The site studied here, on a bacterial Peptidase S24/S26A/S26B/S26C domain-containing protein, poses a problem of mixed chemistry. Hydrophobic side chains on its strands lie among glutamines, histidines and charged residues, so a binder must cover greasy surface without leaving polar groups buried and unpaired.

Target sequence: MLDSALYRGQHLFALRVQGNSMRGAGILDGDLAICTPRQYAQNGEIVVALIHGEEATVKRFFSHSDHVELRPENPDYAVMRYGFDEVLVQGRVVGIQRVMETG

Starting antibody Fv: VH: EVQLVQSGAEVKKPGESLKISCKGSGYDFTATWLGWVRQMPGKGLEWMGLILAEFDYTEYSPSFQGQVTISADKSITTAYLQWSSLKASDTAMYYCARLLPTVKKPSLSWGQGTLVTVSS VL: DIVMTQTPLSSPVTLGQPASISCRSSQSLEHDDGNTFLSWLQQRPGQPPRLLIYEASKRASGVPDRFSGSGAGTDFTLKISRVEAEDVGVYYCMQLLDLPYTFGGGTKVEIK

Structure prediction before any mutation:
């Protein structure tokens, strides 16, 4: 359950993280990324975006004069460069939820 | 080309159910936000809510929360606006609107409208 | 909710003369990075709305340059430099900063 004081007044949706590209930001494979819906982003924000209208990704967002970069927080992954029409911002990641399984 | 095609005009009686549709084409339906807007006869535009079909997220303006249901069927690129029990005050033109979340140029495209008339 | 207040309610204008429409929001529509989430819509009689101006001052594709938007923060203006017959209709401001999105009450532009 989300802490209401932490997310007070926010409209939220969630998605399951796949992969380790954001490990340096503390976002792990299998995490539930908690997002506020947004169609815009500031540079440096961690966003949920759809690439070519198909692939959902969680990355740091950077807009430049002629392109967008989606930057991982993991040195094993490359910075991805896209045209403005290729990236569709859906939300900003504002938190994570992780279930610790006893095995 | 982007197109939003809405279902045809409806004439209903109070208490009846209704589901109207908005079919998108020429874009990735799941990648865009689809909103619904009401315009009562002779009145202005009112935001009803939206759906982000990819993430199963719906949002309602407070005055419409619990009054209508917004939904989508991704497999046929169609969004819906639904009433379980219509009232005469639901008589209005209903528009769907596509909000494209591009980085540089958000855009707003509109369907042609669906006139709903509810009368005894 | 962000309240949008539009004036005037009606703007009868002599053909070829300017029109000016004001919109005020209950809170700033500027994001921390200076982007302004205010749009203007045009609705001609019997037609759906169409996007006219976005980000307070940028004309949408195909919009004639006689339409201009200005303003910042909470106070915005749409101007039509020379009203033509095809400009008859209702104009709405709309904020796109926070859900739920909200509209101004509309301004009817008509030829007198």
């Amino acid at each position: 359950m989300l802490d209401s004081a932490l997310y007070r007044g926010q409209h939220l949706f969630a998605l399951r993280v796949q992969g380790n590209s954001m490990r340096g930001a503390g976002i792990l494979d299998g995490d539930l990324a908690i997002c506020t819906p947004r169609q815009y982003a500031q540079n440096g924000e961690i966003v949920v975006a759809l690439i070519h209208g198909e692939e959902a990704t969680v990355k740091r967002f950077f807009s430049h004069s002629d392109h967008v970069e989606l930057r991982p927080e993991n040195p094993d992954y490359a910075v991805m460069r896209y045209g403005f029409d290729e990236v569709l911002v859906q939300g900003r990641v504002v938190g994570i939820q992780r279930v610790m399984e006893t095995g | 080309e982007v197109q939003l095609v809405q279902s045809g005009a409806e004439v209903k009686k109070p208490g009846e159910s209704l589901k109207i549709s908005c079919k998108g084409s020429g874009y990735d339906f799941t990648a865009t936000w689809l909103g619904w807007v009401r315009q009562m006869p002779g009145k202005g535009l009112e935001w009803m809510g939206l759906i982000l079909a990819e993430f199963d997220y719906t949002e309602y303006s407070p005055s419409f929360q619990g009054q209508v249901t917004i939904s989508a069927d991704k497999s046929i690129t169609t969004a819906y606006l639904q009433w379980s029990s219509l009232k005469a005050s639901d008589t209005a033109m209903y528009y769907c609107a596509r909000l494209l979340p591009t980085v540089k140029k958000p855009s707003l495209s509109w369907g042609q409208g669906t006139l709903v008339t509810v009368s005894s | 909710d962000i309240v949008m207040t539009q004036t005037p309610l009606s703007s009868p204008v002599t053909l070829g003369q300017p029109a000016s429409i004001s919109c005020r929001s209950s809170q700033s529509l500027e994001h921390d990075d200076g982007n302004t989430f205010l749009s203007w819509l045009q609705q001609r009689p019997g037609q759906p709305p169409r996007l006219l101006i976005y980000e307070a001052s940028k004309r949408a594709s195909g919009v004639p340059d006689r339409f201009s938007g200005s303003g910042a923060g909470t106070d915005f203006t749409l101007k039509i430099s020379r009203v033509e017959a095809e400009d008859v209709g209702v104009y709405y401001c709309m904020q796109l900063l926070d859900l739920p999105y909200t509209f101004g009450g509309g301004t009817k532009v008509e030829i007198k």

Everything said here about structures and binding comes from computational prediction, not measurement. Numbering runs sequentially along each chain. Binder residues are marked VH or VL, and unmarked residues belong to the target.

At the start, VH Trp33 lies against Pro37, Arg38, Gln39 and Gln90. CDR-H2 covers the patch around Phe13, CDR-H3 reaches Gln39, Phe84 and Leu88, and CDR-L1 meets Tyr40 and Gln42.

## Round 1: CDR-H2

What does VH F55S+Y57H do? It gives a far poorer predicted binder, and the starting design remains the current lead.

VH Phe55 originally contacts Phe13, Leu15, Val48 and Gln90, while VH Tyr57 covers Leu12, Phe13 and Pro37. The mutant cannot be placed reliably, so lost hydrophobic packing is only a likely explanation.

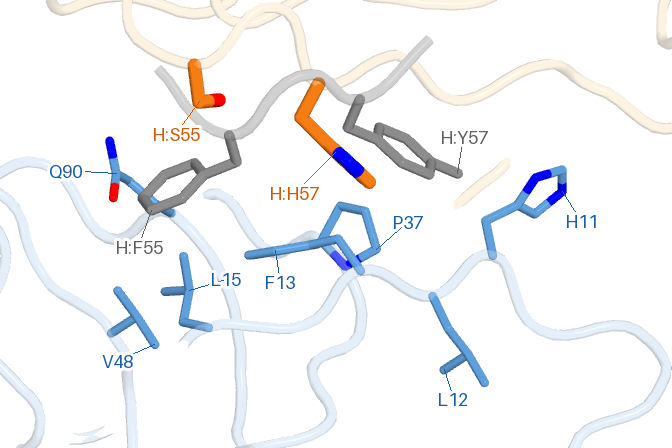
VH F55S+Y57H near Phe13, Leu15, Pro37 and Val48, with old side chains gray, new ones orange and target residues blue. Dashes in these pictures mark polar contacts in a single prediction; the text counts only contacts that most of the models share.

## Round 2: CDR-H3 and CDR-L1

How does VH L99N + VL D33W fare? Predicted binding is about the same, and neither mutation is kept.

VH Asn99 hydrogen-bonds to Gln39, as the leucine's backbone does, and VL Trp33 inherits the aspartate's contact with Gln42. VL Tyr101 gains a bond to Gln39 while VH Glu54 leaves Leu50, changes that may offset each other.

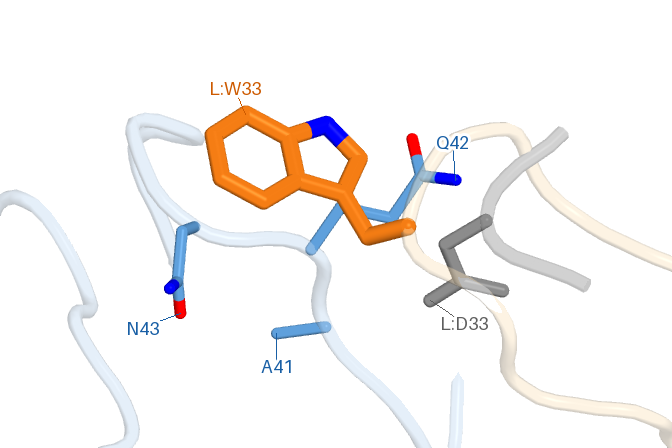
VL D33W beside Ala41, Gln42 and Asn43.

## Round 3: CDR-H2

What happens with VH F55N+Y57L? The design is predicted to bind worse and is set aside.

Again both rings over Phe13 are removed, and the new contacts are too uncertain to read. Leucine is still hydrophobic, but asparagine is plausibly a poor match for Leu15 and Val48.

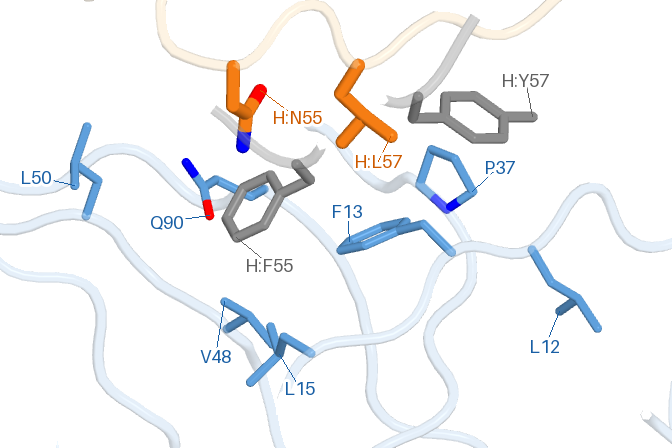
VH F55N+Y57L with Leu12, Phe13, Leu15 and Val48.

## Round 4: CDR-H3

Does VH L100W change the picture? It comes out level in the prediction, so leucine stays.

VH Leu100 rests on Leu88, whereas tryptophan only grazes Leu88 and Gln39. VL Tyr101 again bonds to Gln39, with no net benefit. A larger side chain does not necessarily make more contact.

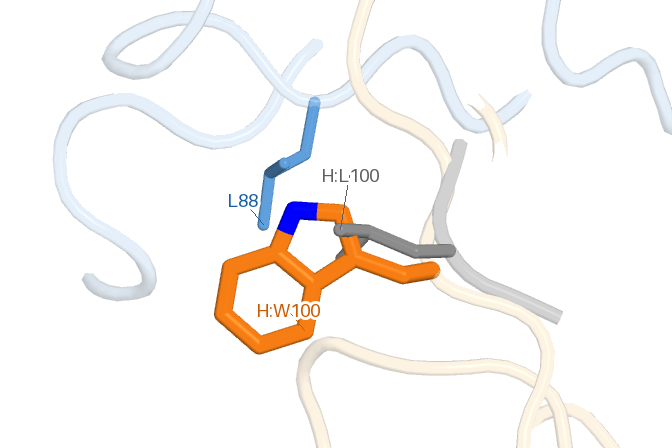
VH L100W next to Leu88.

## Round 5: CDR-H2 and CDR-L1

What follows from VH E54F + VL H31F? The modelled interaction gets stronger, and this becomes the current lead.

VH Glu54 contacts only Leu50, while phenylalanine also reaches Ala56 and the target's own Glu54. It may both cover hydrophobic surface and relieve repulsion between two acids. VL Phe31 stays against Tyr40 and Gln42 but gives up the histidine's hydrogen bonds to Arg38 and Gln42. Neither mutation can be credited alone.

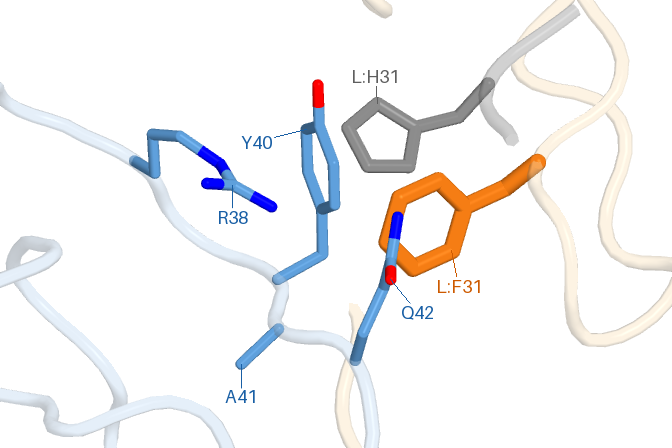
VL H31F among Arg38, Tyr40, Ala41 and Gln42.

## Round 6: CDR-H2

What does VH Y57H do by itself? It yields a better predicted binder and is carried forward.

Of the tyrosine's contacts with Leu12, Phe13 and Pro37, histidine keeps only Phe13, but VH Leu52 and VH Glu59 now settle onto Pro37. The smaller ring may let its neighbours approach. Although the background differs, this points to VH F55S as the likely liability in round 1.

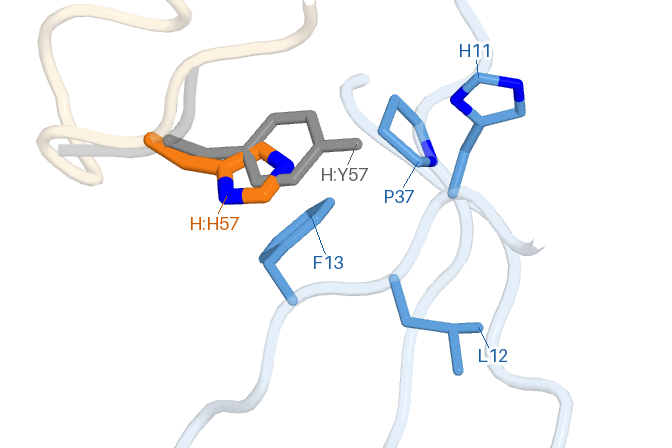
VH Y57H with His11, Leu12, Phe13 and Pro37.

## Round 7: CDR-H1 and CDR-H3

How does the complex respond to VH D28K+P101I? The pair is predicted to stabilize it, and both join the current lead.

VH Asp28 only brushes His52 and Gly53, whereas lysine lies against Gly53 and forms a salt bridge with target Glu54. VH Ile101 keeps the proline's contact with Gln39 and adds a backbone hydrogen bond to it. Replacing proline frees a backbone NH, so charge pairing, backbone bonding or both could contribute.

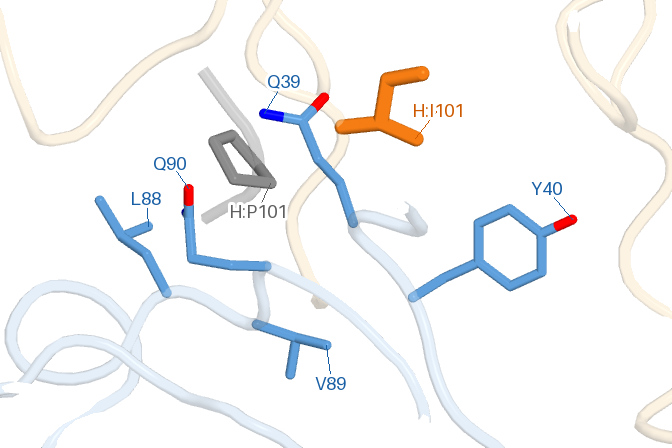
VH P101I near Gln39, Tyr40 and Leu88.

## Round 8: CDR-H1 and CDR-H3

Where does VH W33Q+I101S land? It comes out far behind in the prediction and is dropped.

VH Trp33 spans Pro37, Arg38, Gln39 and Gln90 and hydrogen-bonds to Gln90; glutamine reaches only Gln39. Both new side chains hydrogen-bond with Gln39, but the backbone bonds from VH Leu99 to Gln39 and from VL Leu99 to His11 disappear. Losing the broad indole is a plausible cause, though the serine may share responsibility.

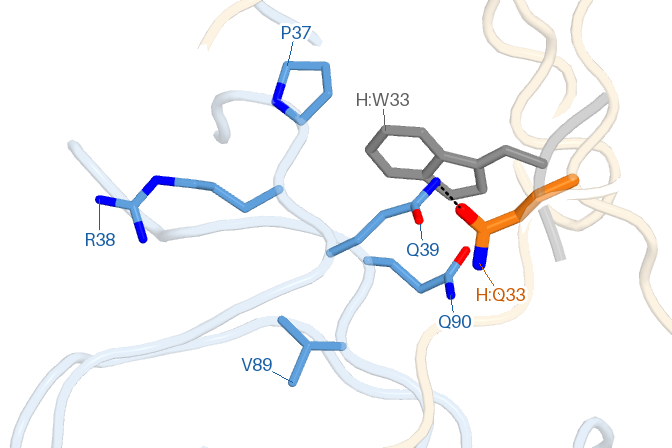
VH W33Q facing Pro37, Arg38, Gln39 and Gln90.

## Round 9: CDR-H2 and CDR-L1

What is the effect of VH L52Y + VL F37M? The modelled interaction gets much weaker, so the current lead stands.

VH Leu52 touches Phe13 and Pro37, while tyrosine retains only Phe13. VL Met37 contacts Tyr40 just as the phenylalanine does. These modest differences do not explain so large a drop.

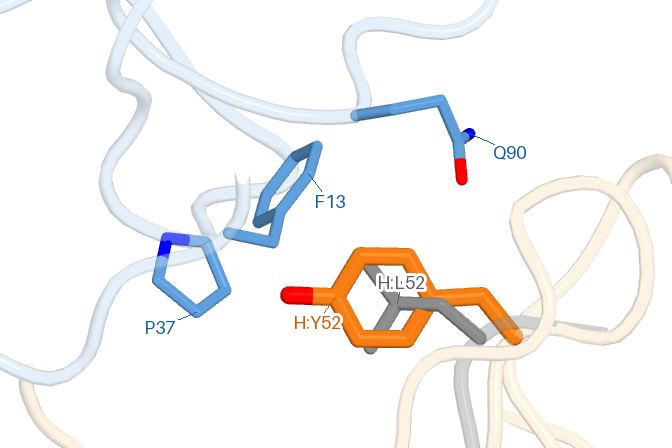
VH L52Y with Phe13, Pro37 and Gln90.

## Round 10: CDR-H2 and CDR-L1

And VH L52V + VL D33Y? Predicted binding hardly moves, and the pair is not adopted.

Valine loses the leucine's hold on Phe13 and only skims Pro37 and Gln90. VL Asp33 scarcely reaches Ala41, and tyrosine finds no lasting partner. Shrinking VH residue 52 appears tolerable.

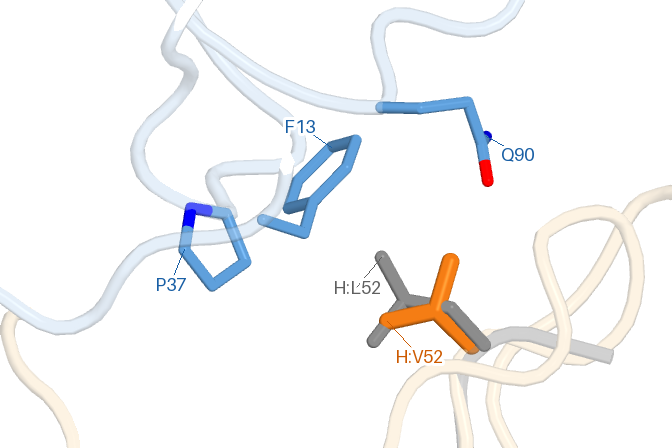
VH L52V beside Phe13, Pro37 and Gln90.

## Round 11: CDR-H1 and CDR-H3

What comes of VH T32H+L100V? The design is predicted to bind better and becomes the current lead.

VH Thr32 has no steady contact, and histidine just brushes Leu88. Valine trades the leucine's packing on Leu88 for light touches there and at Gln39. VH Ala31 gains Gly53, but VH Leu52 leaves Pro37 and VH Ile101 loses its backbone bond to Gln39. The contacts offer no clear reason for the gain.

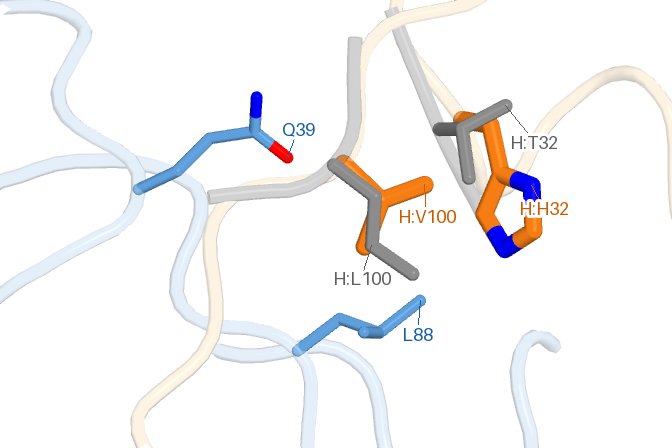
VH T32H+L100V near Gln39 and Leu88.

## Round 12: CDR-L1

Does VL D33E+G34N matter? The modelled interaction is essentially unchanged, and neither mutation is retained.

VL Glu33 loses the aspartate's faint touch on Ala41, and VL residue 34 has no steady contact before or after. VL Asp32 slips off Gln42 at no evident cost.

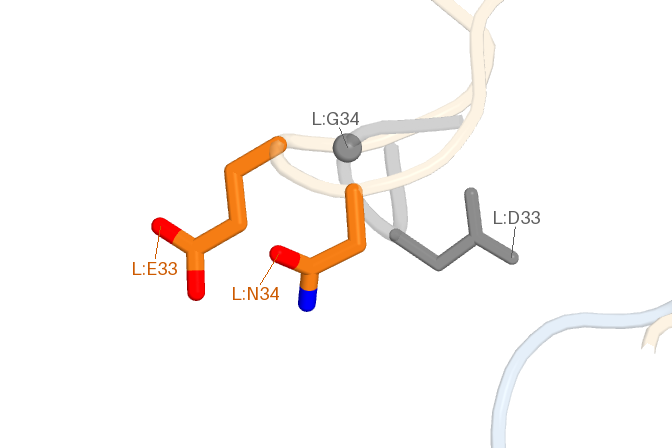
VL D33E+G34N, with the old binder overlaid on the new pose and no target residue near enough to draw.

## Round 13: CDR-L1 and CDR-L3

How does VL F31L+L99T compare? It is predicted to bind about equally well, leaving the current lead in place.

VL Leu31 keeps the ring's contacts with Tyr40 and Gln42 but not Arg38 or Ala41. VL Thr99 only grazes His11, where leucine makes a backbone bond and also touches Pro37. VL Asp32 leaves Gln42, while VH Ile101 regains its bond to Gln39, perhaps compensating.

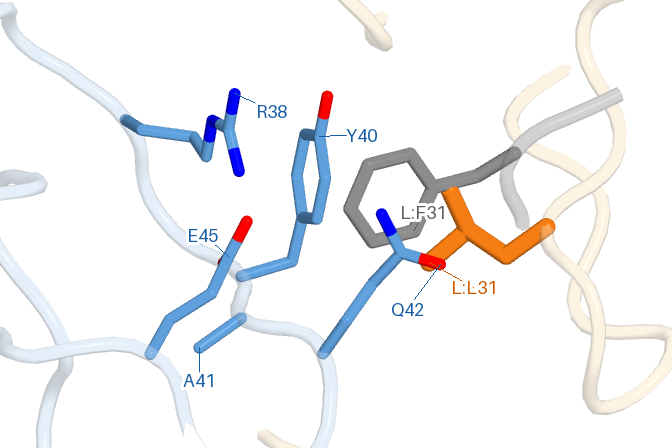
VL F31L with Arg38, Tyr40, Ala41 and Gln42.

## Round 14: CDR-H3 and CDR-L1

What about VH L99I + VL F37M? The prediction is roughly a tie, and the pair is not carried forward.

VH Ile99 preserves the backbone bond to Gln39, and VL Met37 the contact with Tyr40. VH Ile101 regains its Gln39 bond as VL Leu99 loses packing on His11. Since methionine is tolerated here, VH L52Y is the likelier source of the loss in round 9.

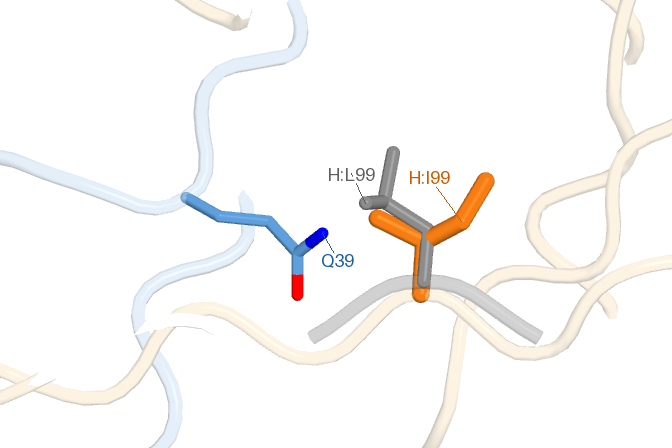
VH L99I beside Gln39.

## Round 15: CDR-L1

What does VL D33E do alone? It has no clear effect on predicted binding, so aspartate stays.

As in round 12, the marginal contact with Ala41 vanishes. This position seems to contribute little.

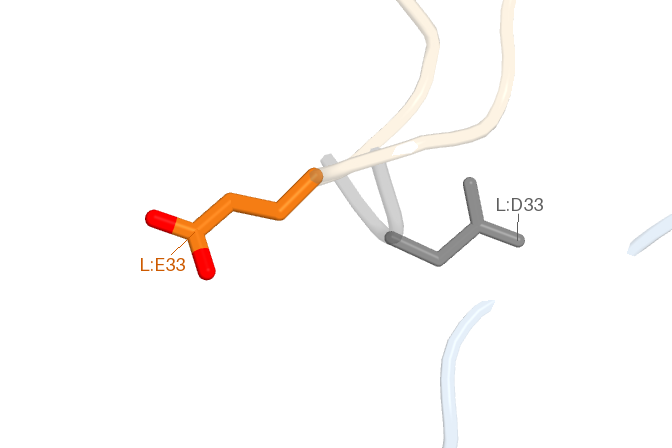
VL D33E, with the old binder superimposed on the new pose and no target residue within drawing range.

## Round 16: CDR-H2 and CDR-H3

How does VH H57L+V100N turn out? It is predicted to destabilize the complex and is discarded.

VH Leu57 still meets Phe13, and VH Asn100 brushes Leu88 but no longer Gln39. Elsewhere, VH Trp33 loses packing on Arg38 and Gln90, and VH Leu52 shifts from Phe13 to Gln90. Those losses may outweigh a new backbone bond from VH Ala31 to Gln90 and firmer contact between VH His32 and Leu88.

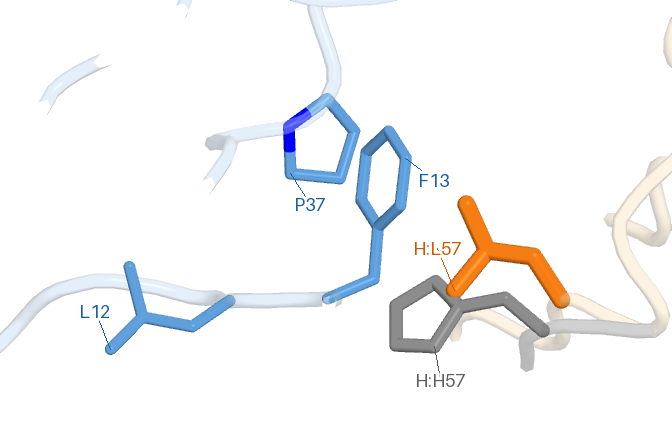
VH H57L with Leu12, Phe13 and Pro37.

## Round 17: CDR-H2 and CDR-H3

What results from VH L52F+I101T? This is a poorer predicted binder, and the current lead is unchanged.

VH Phe52 adds Pro37 to the leucine's Phe13 contact, but VH Phe55 loses Phe13, which suggests crowding. VH Thr101 swaps the isoleucine's packing on Gln39 for hydrogen bonds. Either mutation could be responsible.

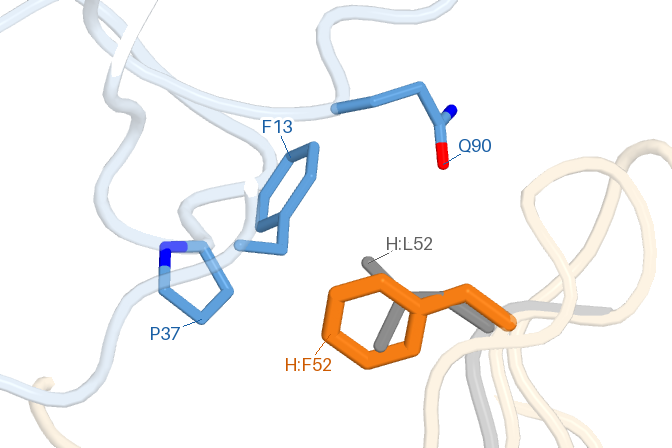
VH L52F near Phe13, Pro37 and Gln90.

## What the target wants

The best design is that of round 11, a far better predicted binder than the start, with a confidently modelled interface. It carries VH D28K+T32H+E54F+Y57H+L100V+P101I and VL H31F.

Final sequence: VH: EVQLVQSGAEVKKPGESLKISCKGSGYKFTAHWLGWVRQMPGKGLEWMGLILAFFDHTEYSPSFQGQVTISADKSITTAYLQWSSLKASDTAMYYCARLVITVKKPSLSWGQGTLVTVSS VL: DIVMTQTPLSSPVTLGQPASISCRSSQSLEFDDGNTFLSWLQQRPGQPPRLLIYEASKRASGVPDRFSGSGAGTDFTLKISRVEAEDVGVYYCMQLLDLPYTFGGGTKVEIK

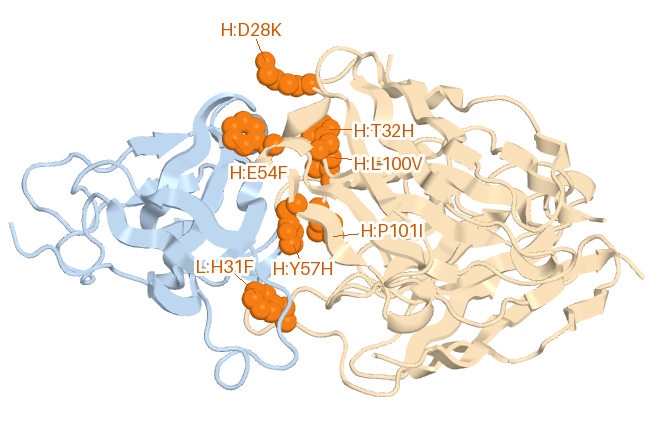
The final complex, with the target pale blue, the binder pale orange and mutated side chains as orange spheres.

The predictions favor an aromatic core: VH Trp33 across Pro37 to Gln39 and Gln90, VH Phe55 on Phe13, Leu15 and Val48, and VH Phe54 on Leu50 and Ala56. Beside Phe13 they favor a modest aliphatic residue at VH 52 and histidine at VH 57, the only gain traced to a single mutation.

Around this core, the favored design pairs VH Lys28 with target Glu54, meets Gln39 with VH Ile101 and the backbone of VH residue 99, and covers Tyr40 with hydrophobic side chains at VL 31 and VL 37, which need not be aromatic. VH His32 and VH Val100 help as a pair for unclear reasons, while VL 33 tolerates varied residues.

The predictions argue against small or polar replacements for VH Trp33 and VH Phe55, aromatic bulk at VH 52, and possibly polar residues at VH 100 and VH 101, though each warning rests on paired mutations. Extra hydrogen bonds to Gln39 do not reliably improve predicted binding.